Client: Here are the two sequences.

Target, a DUF3768 domain-containing protein from Alphaproteobacteria: MSGRDENTRACNIQAENRAAQIAALNDAFRAGASSGTFAITQGVIALGRGAVVQIMERVQSFTAFYTDNDPYGERDFGAFEWLGQLIYWKIDYYDRQMWQGSPDPADPAVTTRVLTIMLASEY

Starting minibinder: MELKFDITPNGIIIEGTFDEALENIAFLLEEYERVKEELKREGKWEPSFTPEALLRDVAEAVRAR

Backbone model:
Amino acid sequence: MSGRDENTRACNIQAENRAAQIAALNDAFRAGASSGTFAITQGVIALGRGAVVQIMERVQSFTAFYTDNDPYGERDFGAFEWLGQLIYWKIDYYDRQMWQGSPDPADPAVTTRVLTIMLASEY
Amino acid sequence: MELKFDITPNGIIIEGTFDEALENIAFLLEEYERVKEELKREGKWEPSFTPEALLRDVAEAVRAR
């Protein structure tokens, strides 16, 4: 292996480590281990209270991450069907004031996580 | 339990842990559906009512308790 190949491998490992840090924070947030913001769209609310509860539980327990739907390994997006409806959920990273994107999503001290649950048609 | 709801035209926004959000949204929506059904039984429900407005009223009542 050349020195350039070793530098490329080291950069890839650093990127994978950062994505793993972000993914662990996203998992902790969905698992209820940390606080953040939740946005439930009107389309999801319209399905009714029982549906909203079950959809949120499916988001909390979601594990269906694969390379084709989570190529950067952050575990920040998922999709599933609920009674024929395609549901999307997504975590976005904002600064603590919610003015703009987080300066460092791997640092919870400077990040507010927002989890949005929506119909695919609302994406 | 300290509840921070924001009722918007696009949905419900709430702060907390996932478990707190789930519990509080479920409670809010149960109260919303109860109030909506009561208004229908009393003949006070109008087709022009926006769900957002009723959700706001219910959210305020829940916070006061």

Where do they meet?

Consultant: The binder's second strand runs along the target's, with backbone hydrogen bonds from binder N10, I12, I14 and G16 to target Q42, I40, F38 and G36, respectively. Its first helix covers a largely hydrophobic patch around target F38, I40, V52 and M56. All structures and outcomes here are computed, not measured in a laboratory.

Client: What does I25→V do in the binder's first helix?

Consultant: The predicted effect is neutral. Isoleucine touches target I40 and M56, while the shorter valine reaches only M56, apparently at little cost. The starting design remains the current lead.

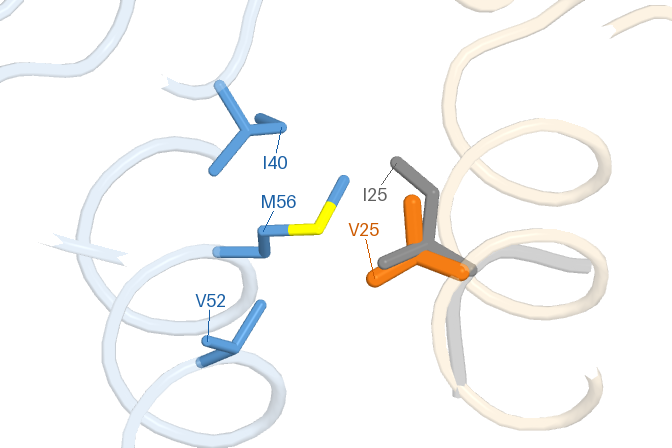
I25→V near target I40, V52 and M56, with the old side chain gray, the new one orange and target residues blue. Throughout, dashed lines are the polar contacts of just the one model drawn; the text goes by what most predictions agree on, which may be fewer bonds.

Client: What about I14→N in the strand, G16→W just beyond it and E30→Q in the first helix?

Consultant: This variant is a poorer predicted binder. N14 loses the backbone bond to target F38, and Q30 only grazes target R49. W16 gains contact with F38, but the binder shifts and its bonds to target I40 and Q42 disappear. Disrupted strand pairing is the likely cause.

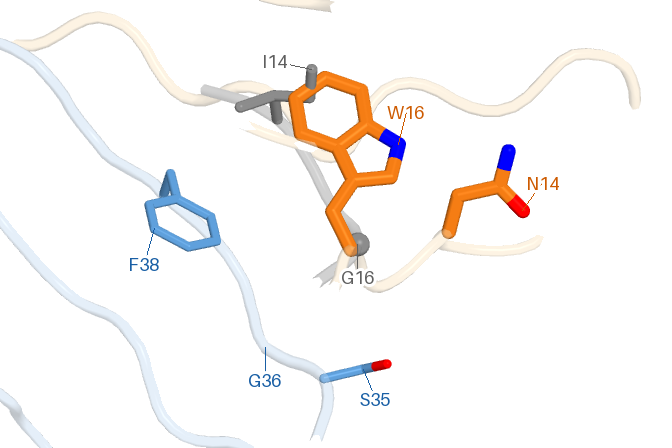
G16→W and I14→N beside target S35, G36 and F38.

Client: And N10→S, just before the strand, with L22→I in the first helix?

Consultant: Predicted binding is about the same. Serine keeps the bond to target Q42, which uses only backbone atoms, and isoleucine rests on target M56 as leucine does.

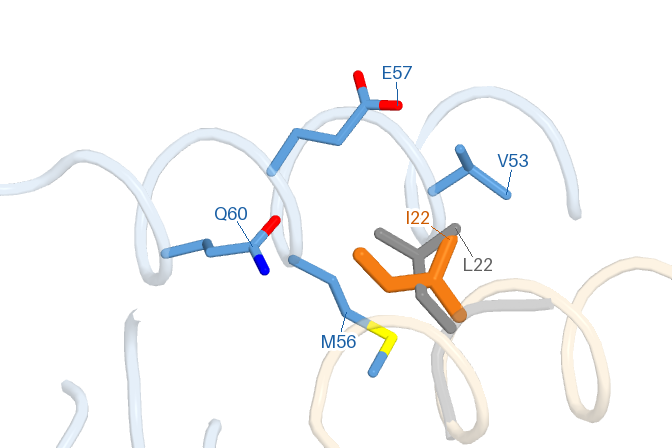
L22→I near target V53, M56, E57 and Q60.

Client: How do G16→N, L22→V and L29→D fare?

Consultant: The variant is less likely to bind, by the model. N16 and V22 preserve the old contacts. In the first helix, D29 gives up leucine's packing on target V52 and hydrogen-bonds to the target G50 backbone. Binder E33 gains a salt bridge to target R49, but these polar gains may not repay the lost hydrophobic contact.

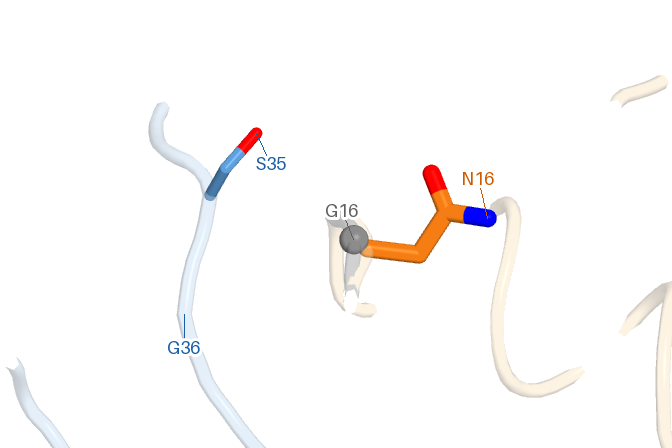
G16→N beside target S35 and G36.

Client: What happens with G11→S in the strand and I25→L?

Consultant: The predicted effect is negligible. Serine, like glycine, only skims the target. Leucine keeps target I40 and trades M56 for I45 and V52, exchanging one hydrophobic fit for another.

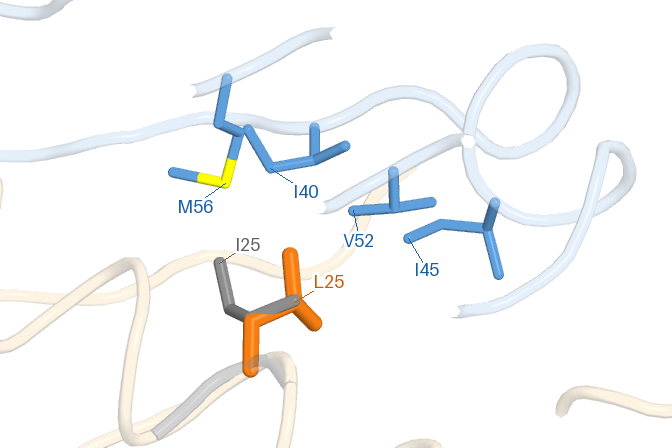
I25→L among target I40, I45, V52 and M56.

Client: And I13→A in the strand, with A26→I and E33→P in the first helix?

Consultant: The predicted effect is negative. Position 13 has little target contact either way, and position 33 none that lasts. I26 gains target V53, but binder F18 loses target R30 and V59. Proline may distort the helix, although no substitution is isolated here.

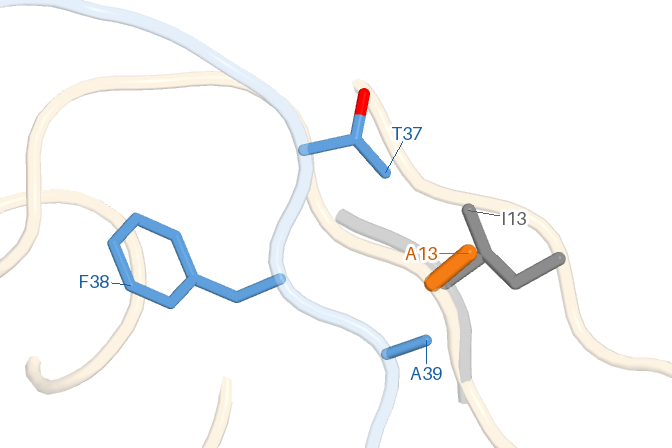
I13→A opposite target T37, F38 and A39.

Client: What about I12→Y in the strand, with G16→E and T17→Y in the following loop?

Consultant: That gives a poorer predicted binder. The backbone bonds at 12 and 16 survive, but Y12 leans on target I40 instead of I45, and Y17 leaves target G32 for A33, S34 and S35. The contacts don't single out a cause.

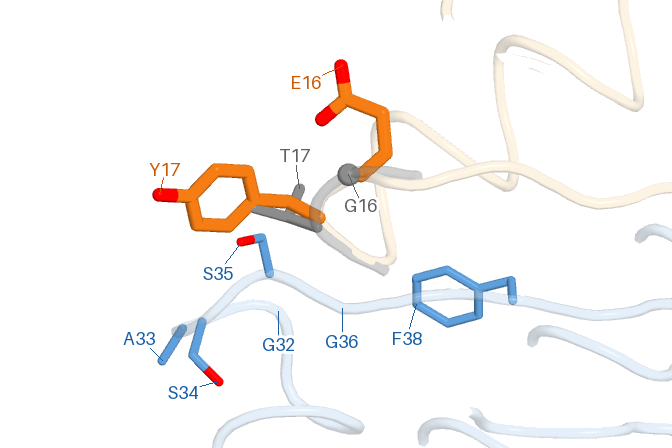
T17→Y and G16→E along target G32 to G36 and F38.

Client: What does L54→F do in the second helix?

Consultant: It makes a better predicted binder and becomes the current lead. Neither side chain touches the target consistently at this stage, though binder I12 gains packing on target I40. The ring might help by settling the binder's own core; the contacts offer no direct explanation.

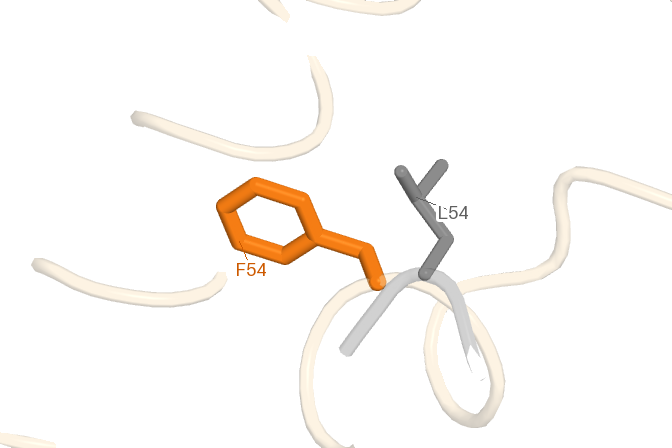
L54→F, with no target residue close enough to draw.

Client: And F18→M at the start of the first helix?

Consultant: Predicted binding hardly changes, so the current lead stays. Methionine keeps target F38, M56, V59 and Q60 while losing R30 and L115. A flexible hydrophobic chain seems able to fill the heart of this pocket.

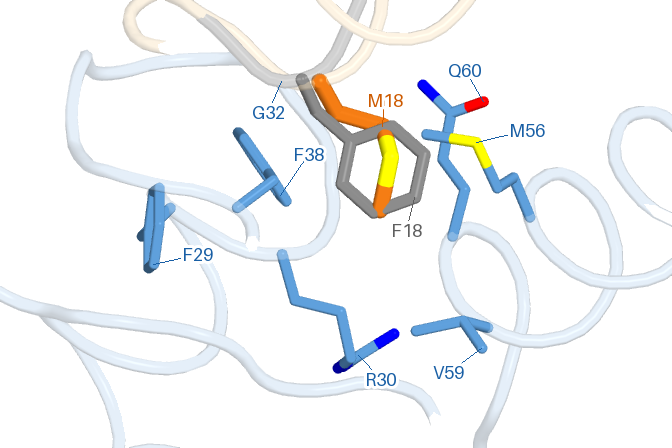
F18→M among target R30, F38, M56, V59 and Q60.

Client: How about A21→L and E33→A, both in that helix?

Consultant: The predicted effect is positive, and both join the current lead. Alanine at 21 touches only target F38, whereas leucine also reaches I40 and M56, plausibly filling spare room. Position 33 has no lasting contact either way. Elsewhere, binder I14 gains packing on F38, while I12 and I25 release I40. L21 is the likelier contributor, though it isn't tested alone.

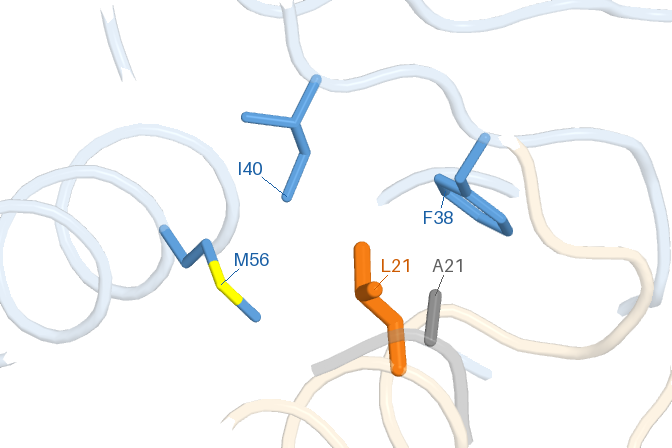
A21→L against target F38, I40 and M56.

Client: What does I14→F do?

Consultant: The variant is about as likely to bind, by the model, and isn't kept. Phenylalanine preserves the backbone bond to target F38 but loses isoleucine's packing on it, so the extra bulk brings no evident benefit.

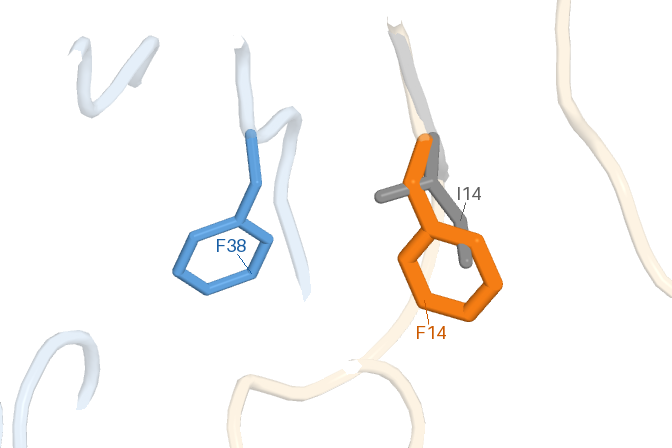
I14→F beside target F38.

Client: And L22→F?

Consultant: The predicted effect is neutral, leaving the current lead in place. The ring extends from target M56 to E57 and Q60, while binder E15 loses a hydrogen bond to target T37. Position 22 appears to accept hydrophobic side chains of different sizes.

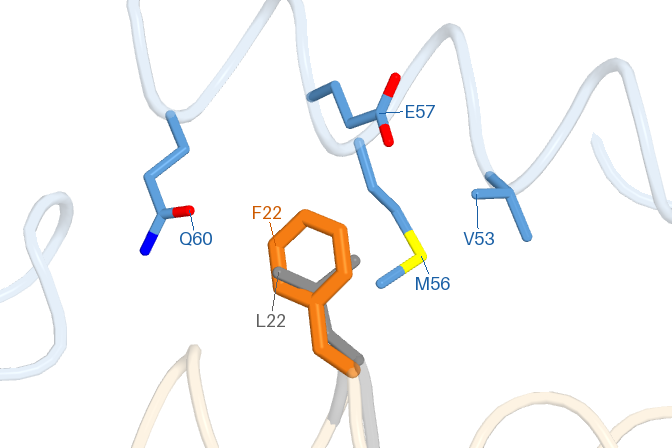
L22→F near target V53, M56, E57 and Q60.

Client: What about F18→Y, with A59→F and R63→F in the second helix?

Consultant: This is a far poorer predicted binder, and the model cannot place it reliably. In the current lead, A59 sits against target M98, while R63 hydrogen-bonds to the backbone of target Q97 and M98 and lies against M98 and W99. Large rings could disrupt that fit, or the pocket around position 18.

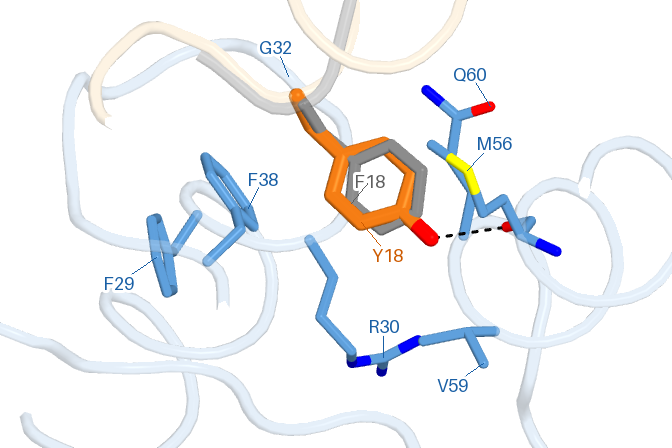
F18→Y near target R30, F38, M56, V59 and Q60.

Client: And E15→K in the strand, with R63→D?

Consultant: The predicted effect is negative. Lysine loses glutamate's hydrogen bond to target T37, and aspartate loses arginine's hold on target Q97, M98 and W99. Short and negatively charged, aspartate cannot donate hydrogen bonds to backbone carbonyls as arginine can.

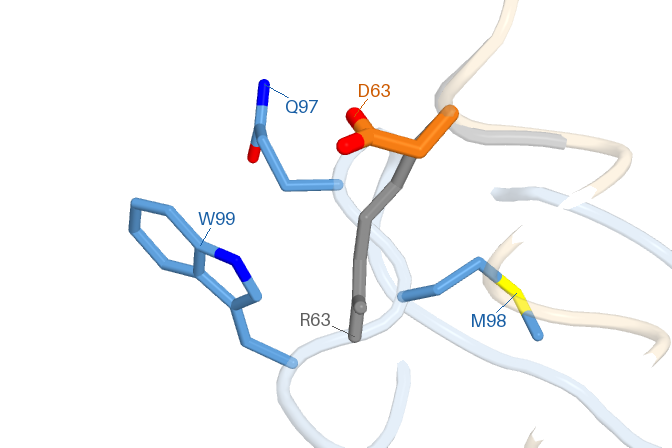
R63→D near target Q97, M98 and W99.

Client: What if F18→Y and R63→F come without the substitution at 59?

Consultant: The variant is less likely to bind than the current lead, by the model. Y18 keeps phenylalanine's contacts and adds a hydrogen bond to the target M56 backbone. F63 leaves the target loop at Q97 to W99, making it the likelier liability. The much larger drop with A59→F included suggests crowding against target M98.

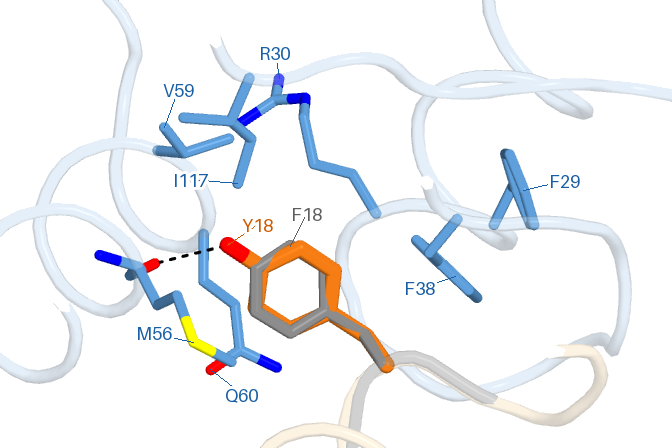
F18→Y among target R30, F38, M56, V59 and Q60.

Client: How does G11→S fare alongside I25→R?

Consultant: The predicted effect is strongly negative. S11 again just brushes the target, while R25 loses isoleucine's packing on target V52 and M56. Since serine is tolerated alongside I25→L, the probable cause is a charge placed at a hydrophobic patch.

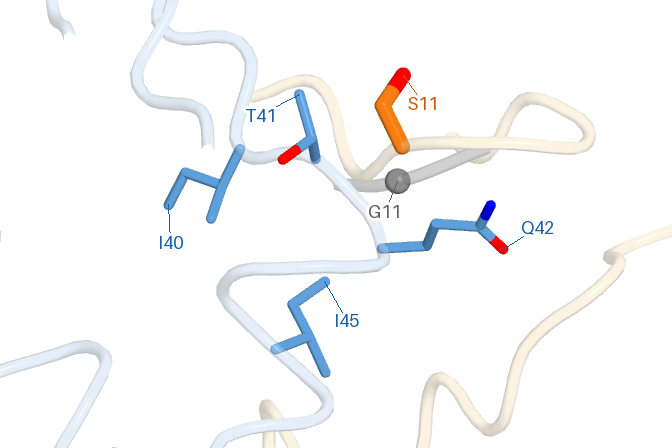
G11→S near target I40, T41, Q42 and I45.

Client: And E15→L, L22→M and F49→S, which lies in a binder loop?

Consultant: Together they give a better predicted binder, and all enter the current lead. M22 keeps target M56 and adds E57. L15 gives up the bond to target T37, and S49 loses phenylalanine's contacts with target T41, Q42 and E122. Binder D19 gains target G32, and binder V58 gains target M98. With such mixed changes, the source of the improvement is unclear.

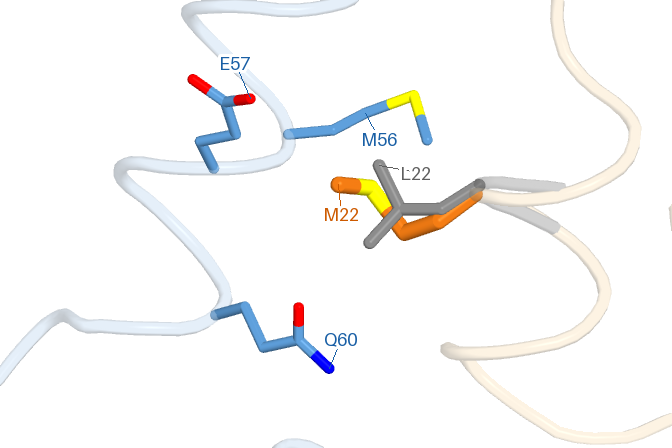
L22→M beside target M56, E57 and Q60.

Client: What about I12→P, F18→D and, in the second helix, P51→Y?

Consultant: The variant is far less likely to bind, by the model, which finds no dependable arrangement. Proline lacks the backbone NH for pairing with target I40, and aspartate brings charge to the pocket formed by target F38, M56 and V59. Either could be damaging. P51 only grazes target E122 and Y123, so tyrosine's role is uncertain.

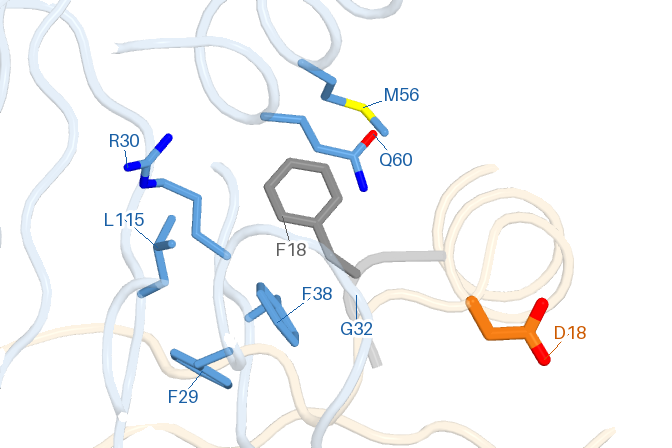
F18→D, laid onto the earlier design's pose, near target R30, F38, M56 and Q60.

Client: And I14→K?

Consultant: The predicted effect is strongly negative, with no trustworthy placement on the target. Isoleucine both pairs with the backbone of target F38 and packs against it. Since phenylalanine is tolerated and asparagine appears in a poorer variant, this position probably needs a hydrophobic side chain.

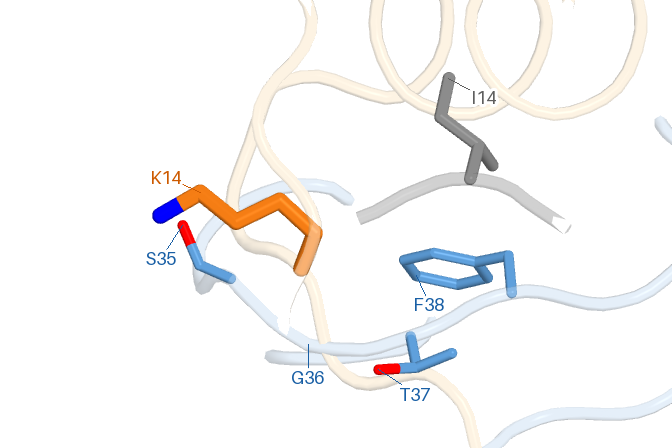
I14→K, laid onto the earlier design's pose, near target S35, G36, T37 and F38.

Client: Which design comes out best overall?

Consultant: The current lead, carrying E15→L, A21→L, L22→M, E33→A, F49→S and L54→F. It is a far better predicted binder than the start, with a confidently modelled interface in which F54 now touches target A39, I40 and T41.

Its sequence is: MELKFDITPNGIIILGTFDELMENIAFLLEEYARVKEELKREGKWEPSSTPEAFLRDVAEAVRAR

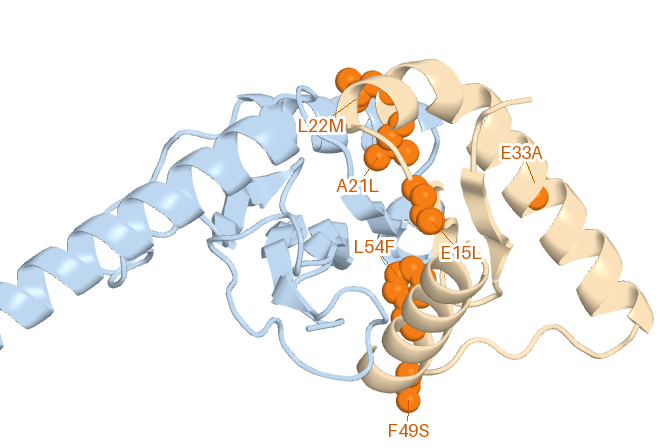
The final complex, with the target pale blue, the binder pale orange and side chains that differ from the start as orange spheres.

Client: So what does this target want from a binder?

Consultant: The predictions favor a paired strand with hydrophobic packing beside it. Binder positions 10, 12, 14 and 16 supply backbone bonds to the target between G36 and Q42, with isoleucine suiting 12 and 14. Glycine is the cautious choice at 16, where replacements appear only in poorer variants with other substitutions.

In the first helix, they favor phenylalanine or methionine at 18, leucine at 21, and hydrophobic residues at 22, 25 and 29, covering target F38, I40, I45, V52 and M56. In the second, they favor phenylalanine at 54, a small residue at 59 against target M98, and arginine at 63 to reach the backbone of target Q97 and M98.

They argue against charge at 14, and probably at 18, 25 and 29, as well as proline in the paired strand, bulk at 59 and losing R63. Apart from position 14, those cautions rest on combined substitutions and are less certain.